Some protein surfaces offer a binder a greasy patch, others a charged one; this site offers both, side by side. Aromatic and aliphatic side chains form a nonpolar surface that rewards burial, while acidic residues around it call for positive charge or hydrogen bonds. A binder must cover the first without leaving the second unanswered. The target is the polymerase beta nucleotidyltransferase domain-containing protein from Thermodesulforhabdus norvegica, and the binder is a 64-residue minibinder. Every structure and every effect described here was computed from predicted interfaces; none was measured at the bench.

Target sequence: MDKERGLQAAIDILKERGAKRIVLFGSTAKGTHGRHSDIDLACEGIPPAQFFKVLGELLFTTGESIDLVDMREVKGTLRRRIEREGVLLYETK

Starting binder sequence: QLSELMRRRLEEFREQIDEFSDEEARRVGYQAFKTAYRLSGGLDYESMKEARELAEEVVEKSGQ

The two are predicted to dock like this:
């Protein structure tokens, strides 16, 4: 699966699993990624008890290496970088 | 020495590992621990190495 289609599938999965906000960050968001770079996604709304189940679904469905980050755990410099450089992919009203 | 984020991820992984086969658990654990190491300031190579070793260790110890 190419990376663009993998990213779309990941968005769909996260939405189905209750994500209220999804932000792309890291090298993929900046367009500096190599073919082996992880896809870095920050999200809100996924229950902690489902984190590994959701991550597994992302990995096994897309075939991509995905860094999934819960925004509740993001602080300091990384939070500011996500807010500055991140691309909003989805947000509920 | 593990960060608080890593300790929380470890505990959550141990609670959720039964949802996976051993091979699935290694893959999922590796990815989640690599992410946690990177968030704690780890270098990419060290994060990959340590995350892989930790995921393997947890999967081995969860096997009966």
């Amino acid at each position: 699966m190419d990376k663009e289609r993998g990213l779309q599938a990941a968005i769909d999965i996260l939405k189905e699993r209750g994500a209220k906000r999804i932000v792309l960050f890291g090298s993929t968001a900046k367009g500096t990624h190599g073919r082996h770079s992880d896809i870095d996604l920050a999200c809100e709304g996924i229950p902690p008890a489902q984190f590994f189940k959701v991550l597994g679904e992302l990995l096994f469905t897309t075939g991509e290496s995905i860094d999934l980050v819960d925004m509740r755990e993001v602080k300091g410099t990384l939070r500011r970088r996500i807010e500055r450089e991140g691309v909003l992919l989805y947000e509920t009203k | 020495q593990l960060s608080e984020l890593m300790r929380r991820r470890l505990e959550e992984f141990r609670e959720q590992i039964d949802e996976f086969s051993d091979e699935e658990a290694r893959r999922v654990g590796y990815q989640a621990f690599k992410t946690a190491y990177r968030l704690s300031g780890g270098l990419d190579y060290e994060s990959m190495k340590e995350a892989r070793e930790l995921a393997e260790e947890v999967v081995e110890k969860s096997g009966q």

On the target, F51, F52, L55, L59 and F60 form the nonpolar center of the site, with V69 and L78 adding to it elsewhere. D38, D40, D67 and E73 supply the negative charge. The binder met this surface with its first two helices. F13, F20 and V28 touched F52, and F20 and V28 also reached F60. Among the polar residues, R8 and R9 formed salt bridges with E73, K34 paired with D38, R38 paired with D40 and D67, and Q16 hydrogen-bonded to the target's backbone around P48 to F52. This design was the first incumbent.

The first trial made the substitution V to K at position 28, in the middle of the binder's second helix. It was predicted to weaken binding greatly, and the incumbent stayed. V28 had rested against the target's F52, L55 and F60; with K28 the model no longer placed the binder reliably, so no new contacts can be read. A likely reason is that lysine's charge is poorly suited to a spot surrounded by two phenylalanines and a leucine.

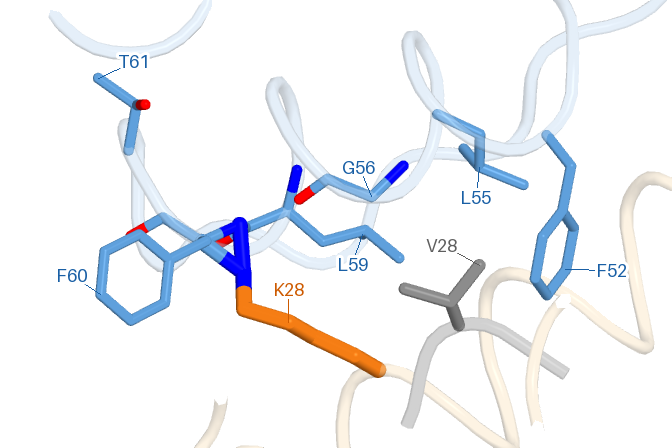
V28K on the binder, with the old side chain in gray, the new one in orange, and target residues including F52, L55 and F60 in blue. The close-ups each come from a single predicted structure, whose polar contacts are dashed; only those that persist from model to model count as bonds in the text.

The second trial changed F to V at position 20, in the loop between the first two helices. The variant was predicted to bind far more weakly, and it was set aside. F20 had lain against the target's F52 and F60, and again the substituted binder had no dependable placement. Valine is also nonpolar, so polarity cannot be the issue; more probably it is too small, and lacks the aromatic ring, to fill the place of phenylalanine here.

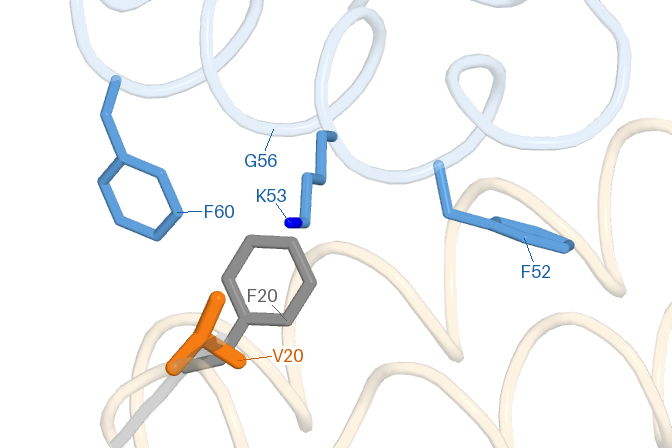
F20V on the binder, shown with F52, K53, G56 and F60 of the target.

The third trial trimmed A to G at position 32, on the second helix. This substitution was predicted to strengthen binding, and it was carried forward in a new incumbent. A32 had touched the target's F52, while G32 made only marginal contact with F52 and L55. The gains appeared elsewhere: the binder's E12 now met P48, and Q16 met Q50 and added a hydrogen bond to the backbone of K53. Perhaps the smaller residue let the neighboring side chains settle closer, though the contacts alone do not prove it.

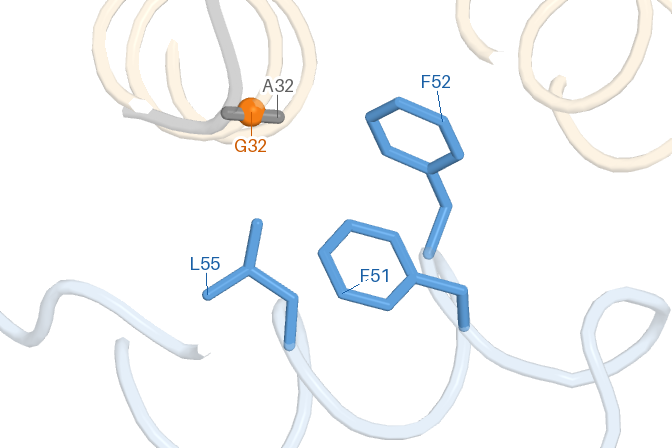
A32G on the binder, beside F51, F52 and L55 of the target.

In the fourth trial, Q became M at position 1, in the loose N-terminal stretch. Binding was predicted to weaken, and the incumbent kept its place. Neither Q1 nor M1 held a lasting contact with the target. The one recorded loss was distant, where the binder's V28 no longer touched L55, and nothing in the contacts links that loss to position 1.

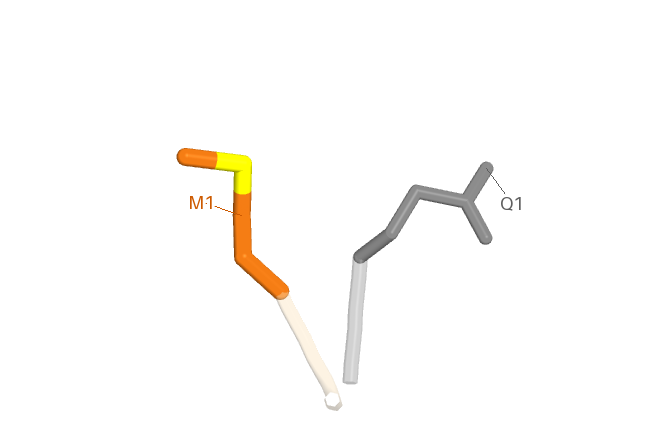
Q1M on the binder, with no target residue close enough to be drawn.

The fifth trial reversed a charge, E to K at position 19, near the end of the first helix. Predicted binding was essentially unchanged, so the substitution was not kept. Both E19 and K19 lay against the target's K53. Two lysines would be expected to repel each other, so the lack of a penalty suggests that this contact contributes little.

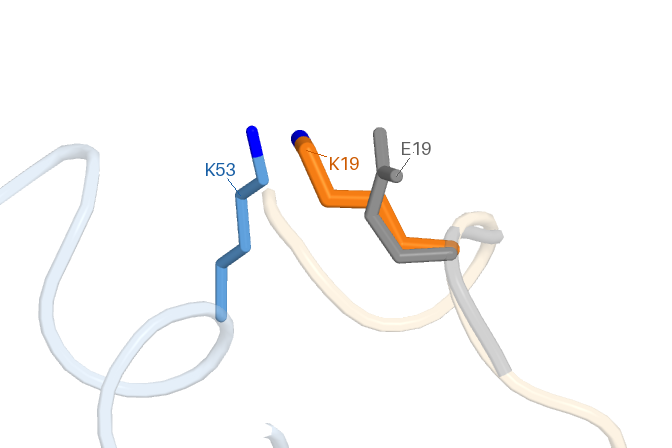
E19K on the binder, facing K53 of the target.

The sixth trial combined three substitutions: R to A at position 9, E to K at position 24 and R to H at position 38. Together they were predicted to weaken binding severely, and all three were dropped. In the incumbent, R9 touched F51 and F52 and paired with E73, E24 lay against F60, and R38 formed a salt bridge with D67. None of these contacts could be traced afterward, because the binder's placement was no longer reliable. Losing R9's charge and bulk is a plausible contributor, but the trial cannot divide the blame among the three.

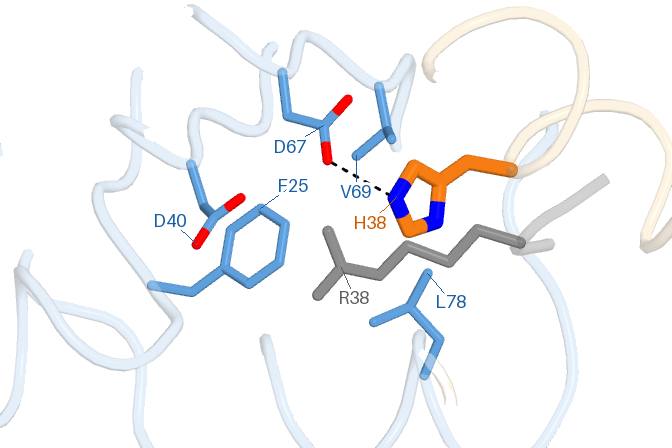
R38H on the binder, near F25, D40, D67, V69 and L78 of the target.

The seventh trial returned to position 9 of the first helix, this time changing R to Y. The variant was predicted to bind more tightly and became the incumbent. R9 had touched F51 and F52 and formed a salt bridge with E73. Y9 kept both phenylalanine contacts, added packing against E73, and replaced the salt bridge with a hydrogen bond. Tyrosine probably suits this spot because it offers an aromatic face to the phenylalanines and a polar group to the acid. Other contacts shifted too: K34 lost its salt bridge with D38, while R38 gained contact with F25.

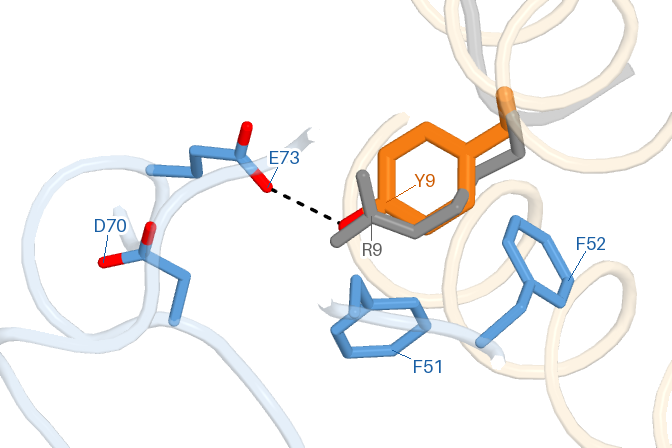
R9Y on the binder, with F51, F52, D70 and E73 of the target.

The eighth trial made three substitutions at once: E to D at position 12, R to I at position 27 and Q to K at position 31. The set was predicted to strengthen binding, and all three entered the incumbent. D12 still touched F52 but gave up P48. I27 covered F60, as R27 had, now with a nonpolar side chain. Q31 had touched L55, L59 and I66 and hydrogen-bonded to the backbone of I66; K31 kept L59, hydrogen-bonded to S65 and formed a salt bridge with D67. Lysine's charge opposite D67 is an attractive explanation, but the gain belongs to the set, not to any one member.

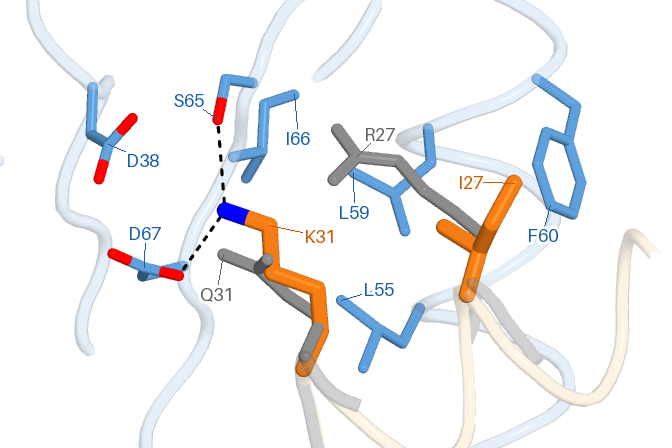
Q31K and R27I on the binder, with D38, L55, L59, F60, S65, I66 and D67 of the target.

The ninth trial exchanged one positive residue for another, K to R at position 34 on the second helix. It was predicted to make no real difference, and K34 remained. K34 paired with D67, whereas R34 paired with both D38 and D67. The extra salt bridge brought no predicted benefit, perhaps because the positive charge was already there.

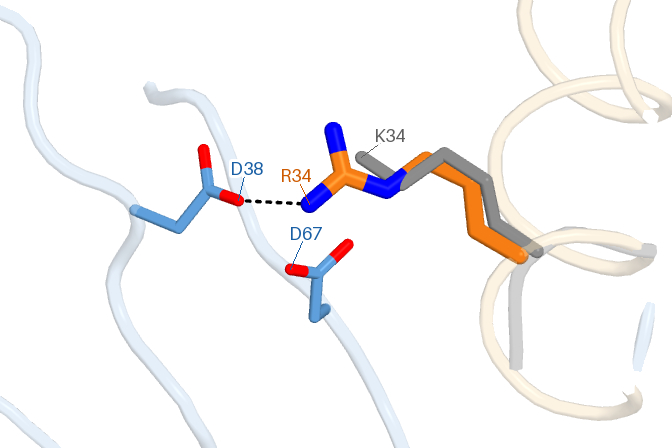
K34R on the binder, opposite D38 and D67 of the target.

The tenth trial changed T to L at position 35, also on the second helix. The substitution was predicted to weaken binding drastically, and it was rejected. T35 had hydrogen-bonded to the backbone of L68 while touching V69. L35 kept V69 and gained F51, but its side chain cannot form a hydrogen bond. That loss, or leucine's greater bulk, may account for the result; added nonpolar contact evidently did not compensate.

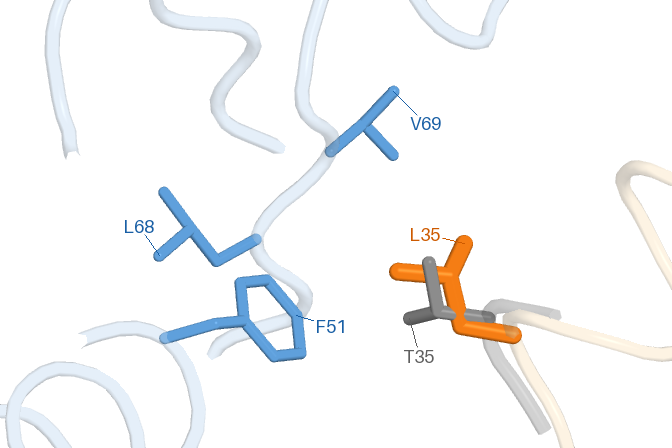
T35L on the binder, with F51, L68 and V69 of the target.

The eleventh trial replaced S with L at position 62, on the third helix. Predicted binding held level, and the incumbent was retained. Neither side chain kept a lasting contact with the target, which fits the absence of an effect.

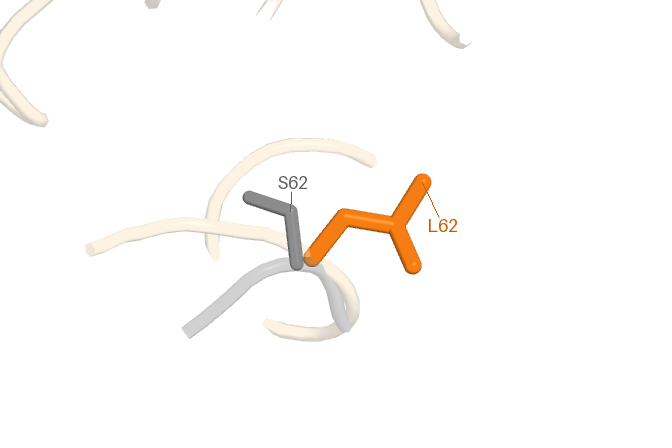
S62L on the binder, with no target residue close enough to be drawn.

In the twelfth trial, E became Q at position 24, at the start of the second helix. The predicted effect was negligible, and E24 stayed. Both residues lay against F60. They are similar in size, and the negative charge appears to matter little beside a phenylalanine.

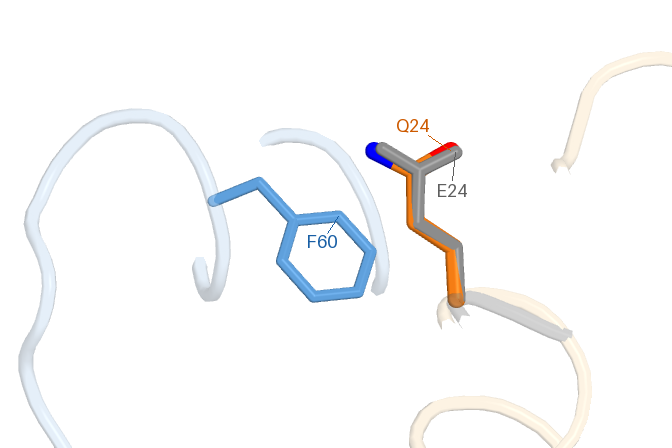
E24Q on the binder, against F60 of the target.

The thirteenth trial joined F to L at position 33, K to R at position 34 and Y to F at position 37, all on the second helix. As a group they left predicted binding about where it was, and none was adopted. F33 had touched F52, and L33 did so only faintly. K34's salt bridge with D67 gave way to slight contact between R34 and both D38 and D67. Position 37 had no lasting target contact before or after. The contacts thinned without a matching predicted cost, and they do not explain why.

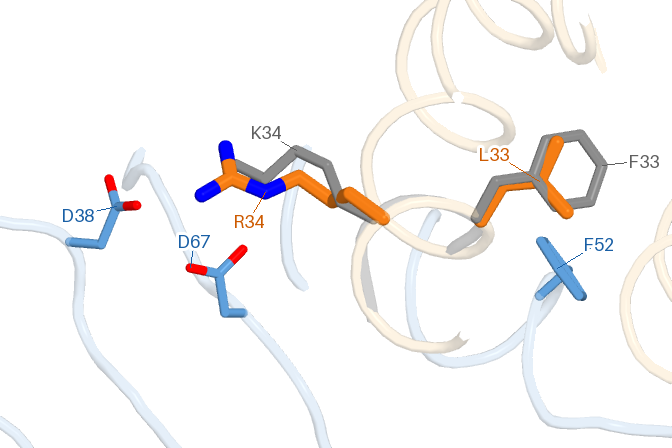
K34R and F33L on the binder, near D38, F52 and D67 of the target.

The fourteenth trial combined E to G at position 19, E to Q at position 24 and K to A at position 31. Together they were predicted to bind about as well as the incumbent, which stayed in place. G19 lost E19's contact and salt bridge with K53, and Q24 still met F60. K31 had touched L59, hydrogen-bonded to S65 and paired with D67; A31 touched only L55. V28 gained contact with G56, which may have offset part of the loss.

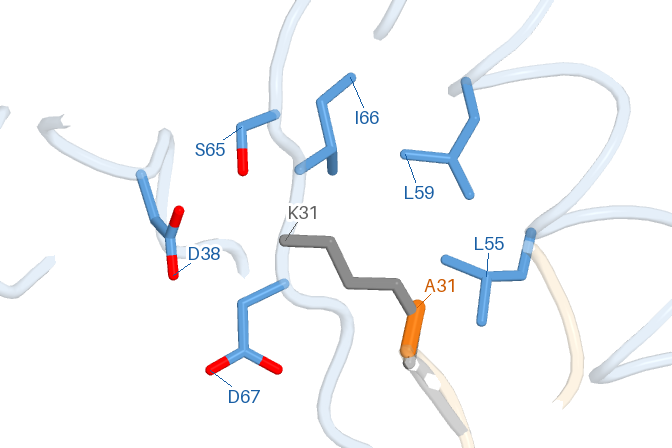
K31A on the binder, with D38, L55, L59, S65, I66 and D67 of the target.

The fifteenth trial changed K to A at position 49, on the third helix. It was predicted to be neutral, and K49 was kept. Neither residue held a lasting contact with the target, so little effect would be expected. K31 did gain contact with L55, without visible benefit.

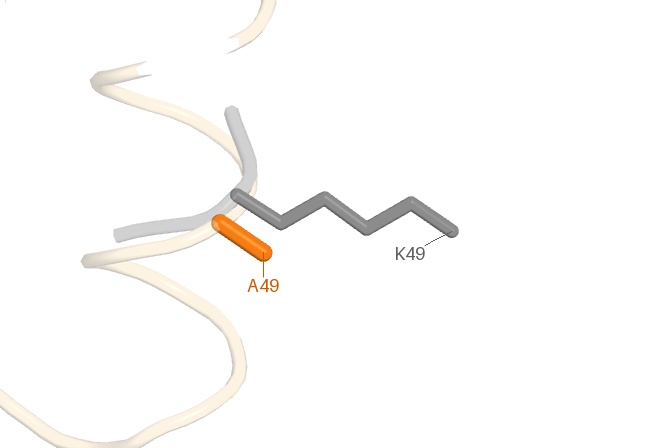
K49A on the binder, with no target residue close enough to be drawn.

The sixteenth trial took position 31 on its own, K to H. Predicted binding barely moved, and K31 remained. H31 gave up the salt bridge and the hydrogen bond to S65, but it touched L55 and L59 and hydrogen-bonded to D67 and to the backbone of I66. One set of polar contacts seems to have stood in for another.

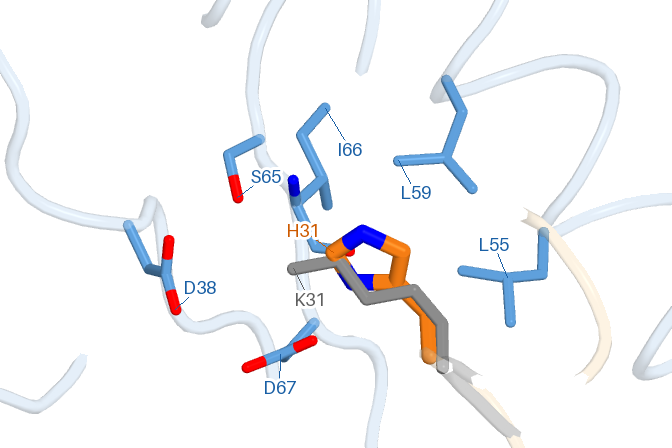
K31H on the binder, with D38, L55, L59, S65, I66 and D67 of the target.

The seventeenth trial substituted I for Q at position 16, on the first helix. Despite a large change in contacts, it was predicted to bind about equally well, and Q16 stayed. Q16 had hydrogen-bonded to the target backbone from P48 to K53 and touched A49, Q50, F52 and K53, while I16 touched only F52. Isoleucine's nonpolar fit against that phenylalanine may repay some of the loss, but the contacts do not fully account for the tie.

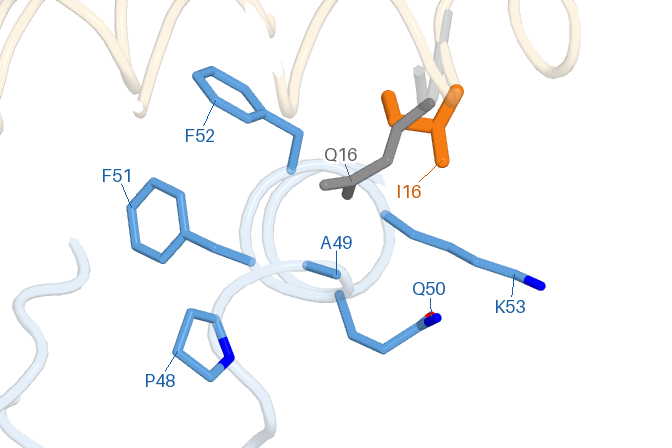
Q16I on the binder, with P48, A49, Q50, F51, F52 and K53 of the target.

The overall best was therefore the incumbent from the eighth trial, carrying A32G, R9Y, E12D, R27I and Q31K. It was predicted to bind far more tightly than the starting design.

Final binder sequence: QLSELMRRYLEDFREQIDEFSDEEARIVGYKGFKTAYRLSGGLDYESMKEARELAEEVVEKSGQ

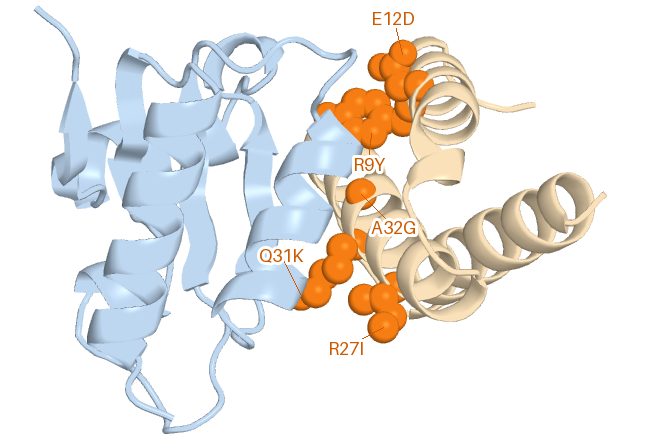
The whole final complex, with the target in pale blue, the binder in pale orange, and side chains that differ from the start as orange spheres.

What the predictions favor at this site is a nonpolar core with polar partners around it. Against F52, L55 and F60, position 28 should stay nonpolar, since lysine was predicted to be ruinous, and position 20 should keep its phenylalanine, since even valine fell far short. Position 32 favors the smallest residue, glycine over alanine. At position 9, beside F51, F52 and E73, tyrosine outdid arginine; alanine there was tried only within a failed set. Position 35 wants threonine, which can hydrogen-bond to the backbone of L68, and not leucine.

Elsewhere the site is more forgiving. Lysine or arginine serves at position 34, facing D38 and D67. Position 31 accepted lysine or histidine, and alanine in company, so its salt bridge looks helpful at most. Position 16 tolerated glutamine or isoleucine, and position 24 glutamate or glutamine. Isoleucine at 27 and aspartate at 12 came with a successful set, but their separate worth is unknown, as is the harm done by histidine at 38. The main things to avoid are charge in the nonpolar core, a shrunken side chain at position 20, and the trade of threonine's hydrogen bond for more grease at position 35.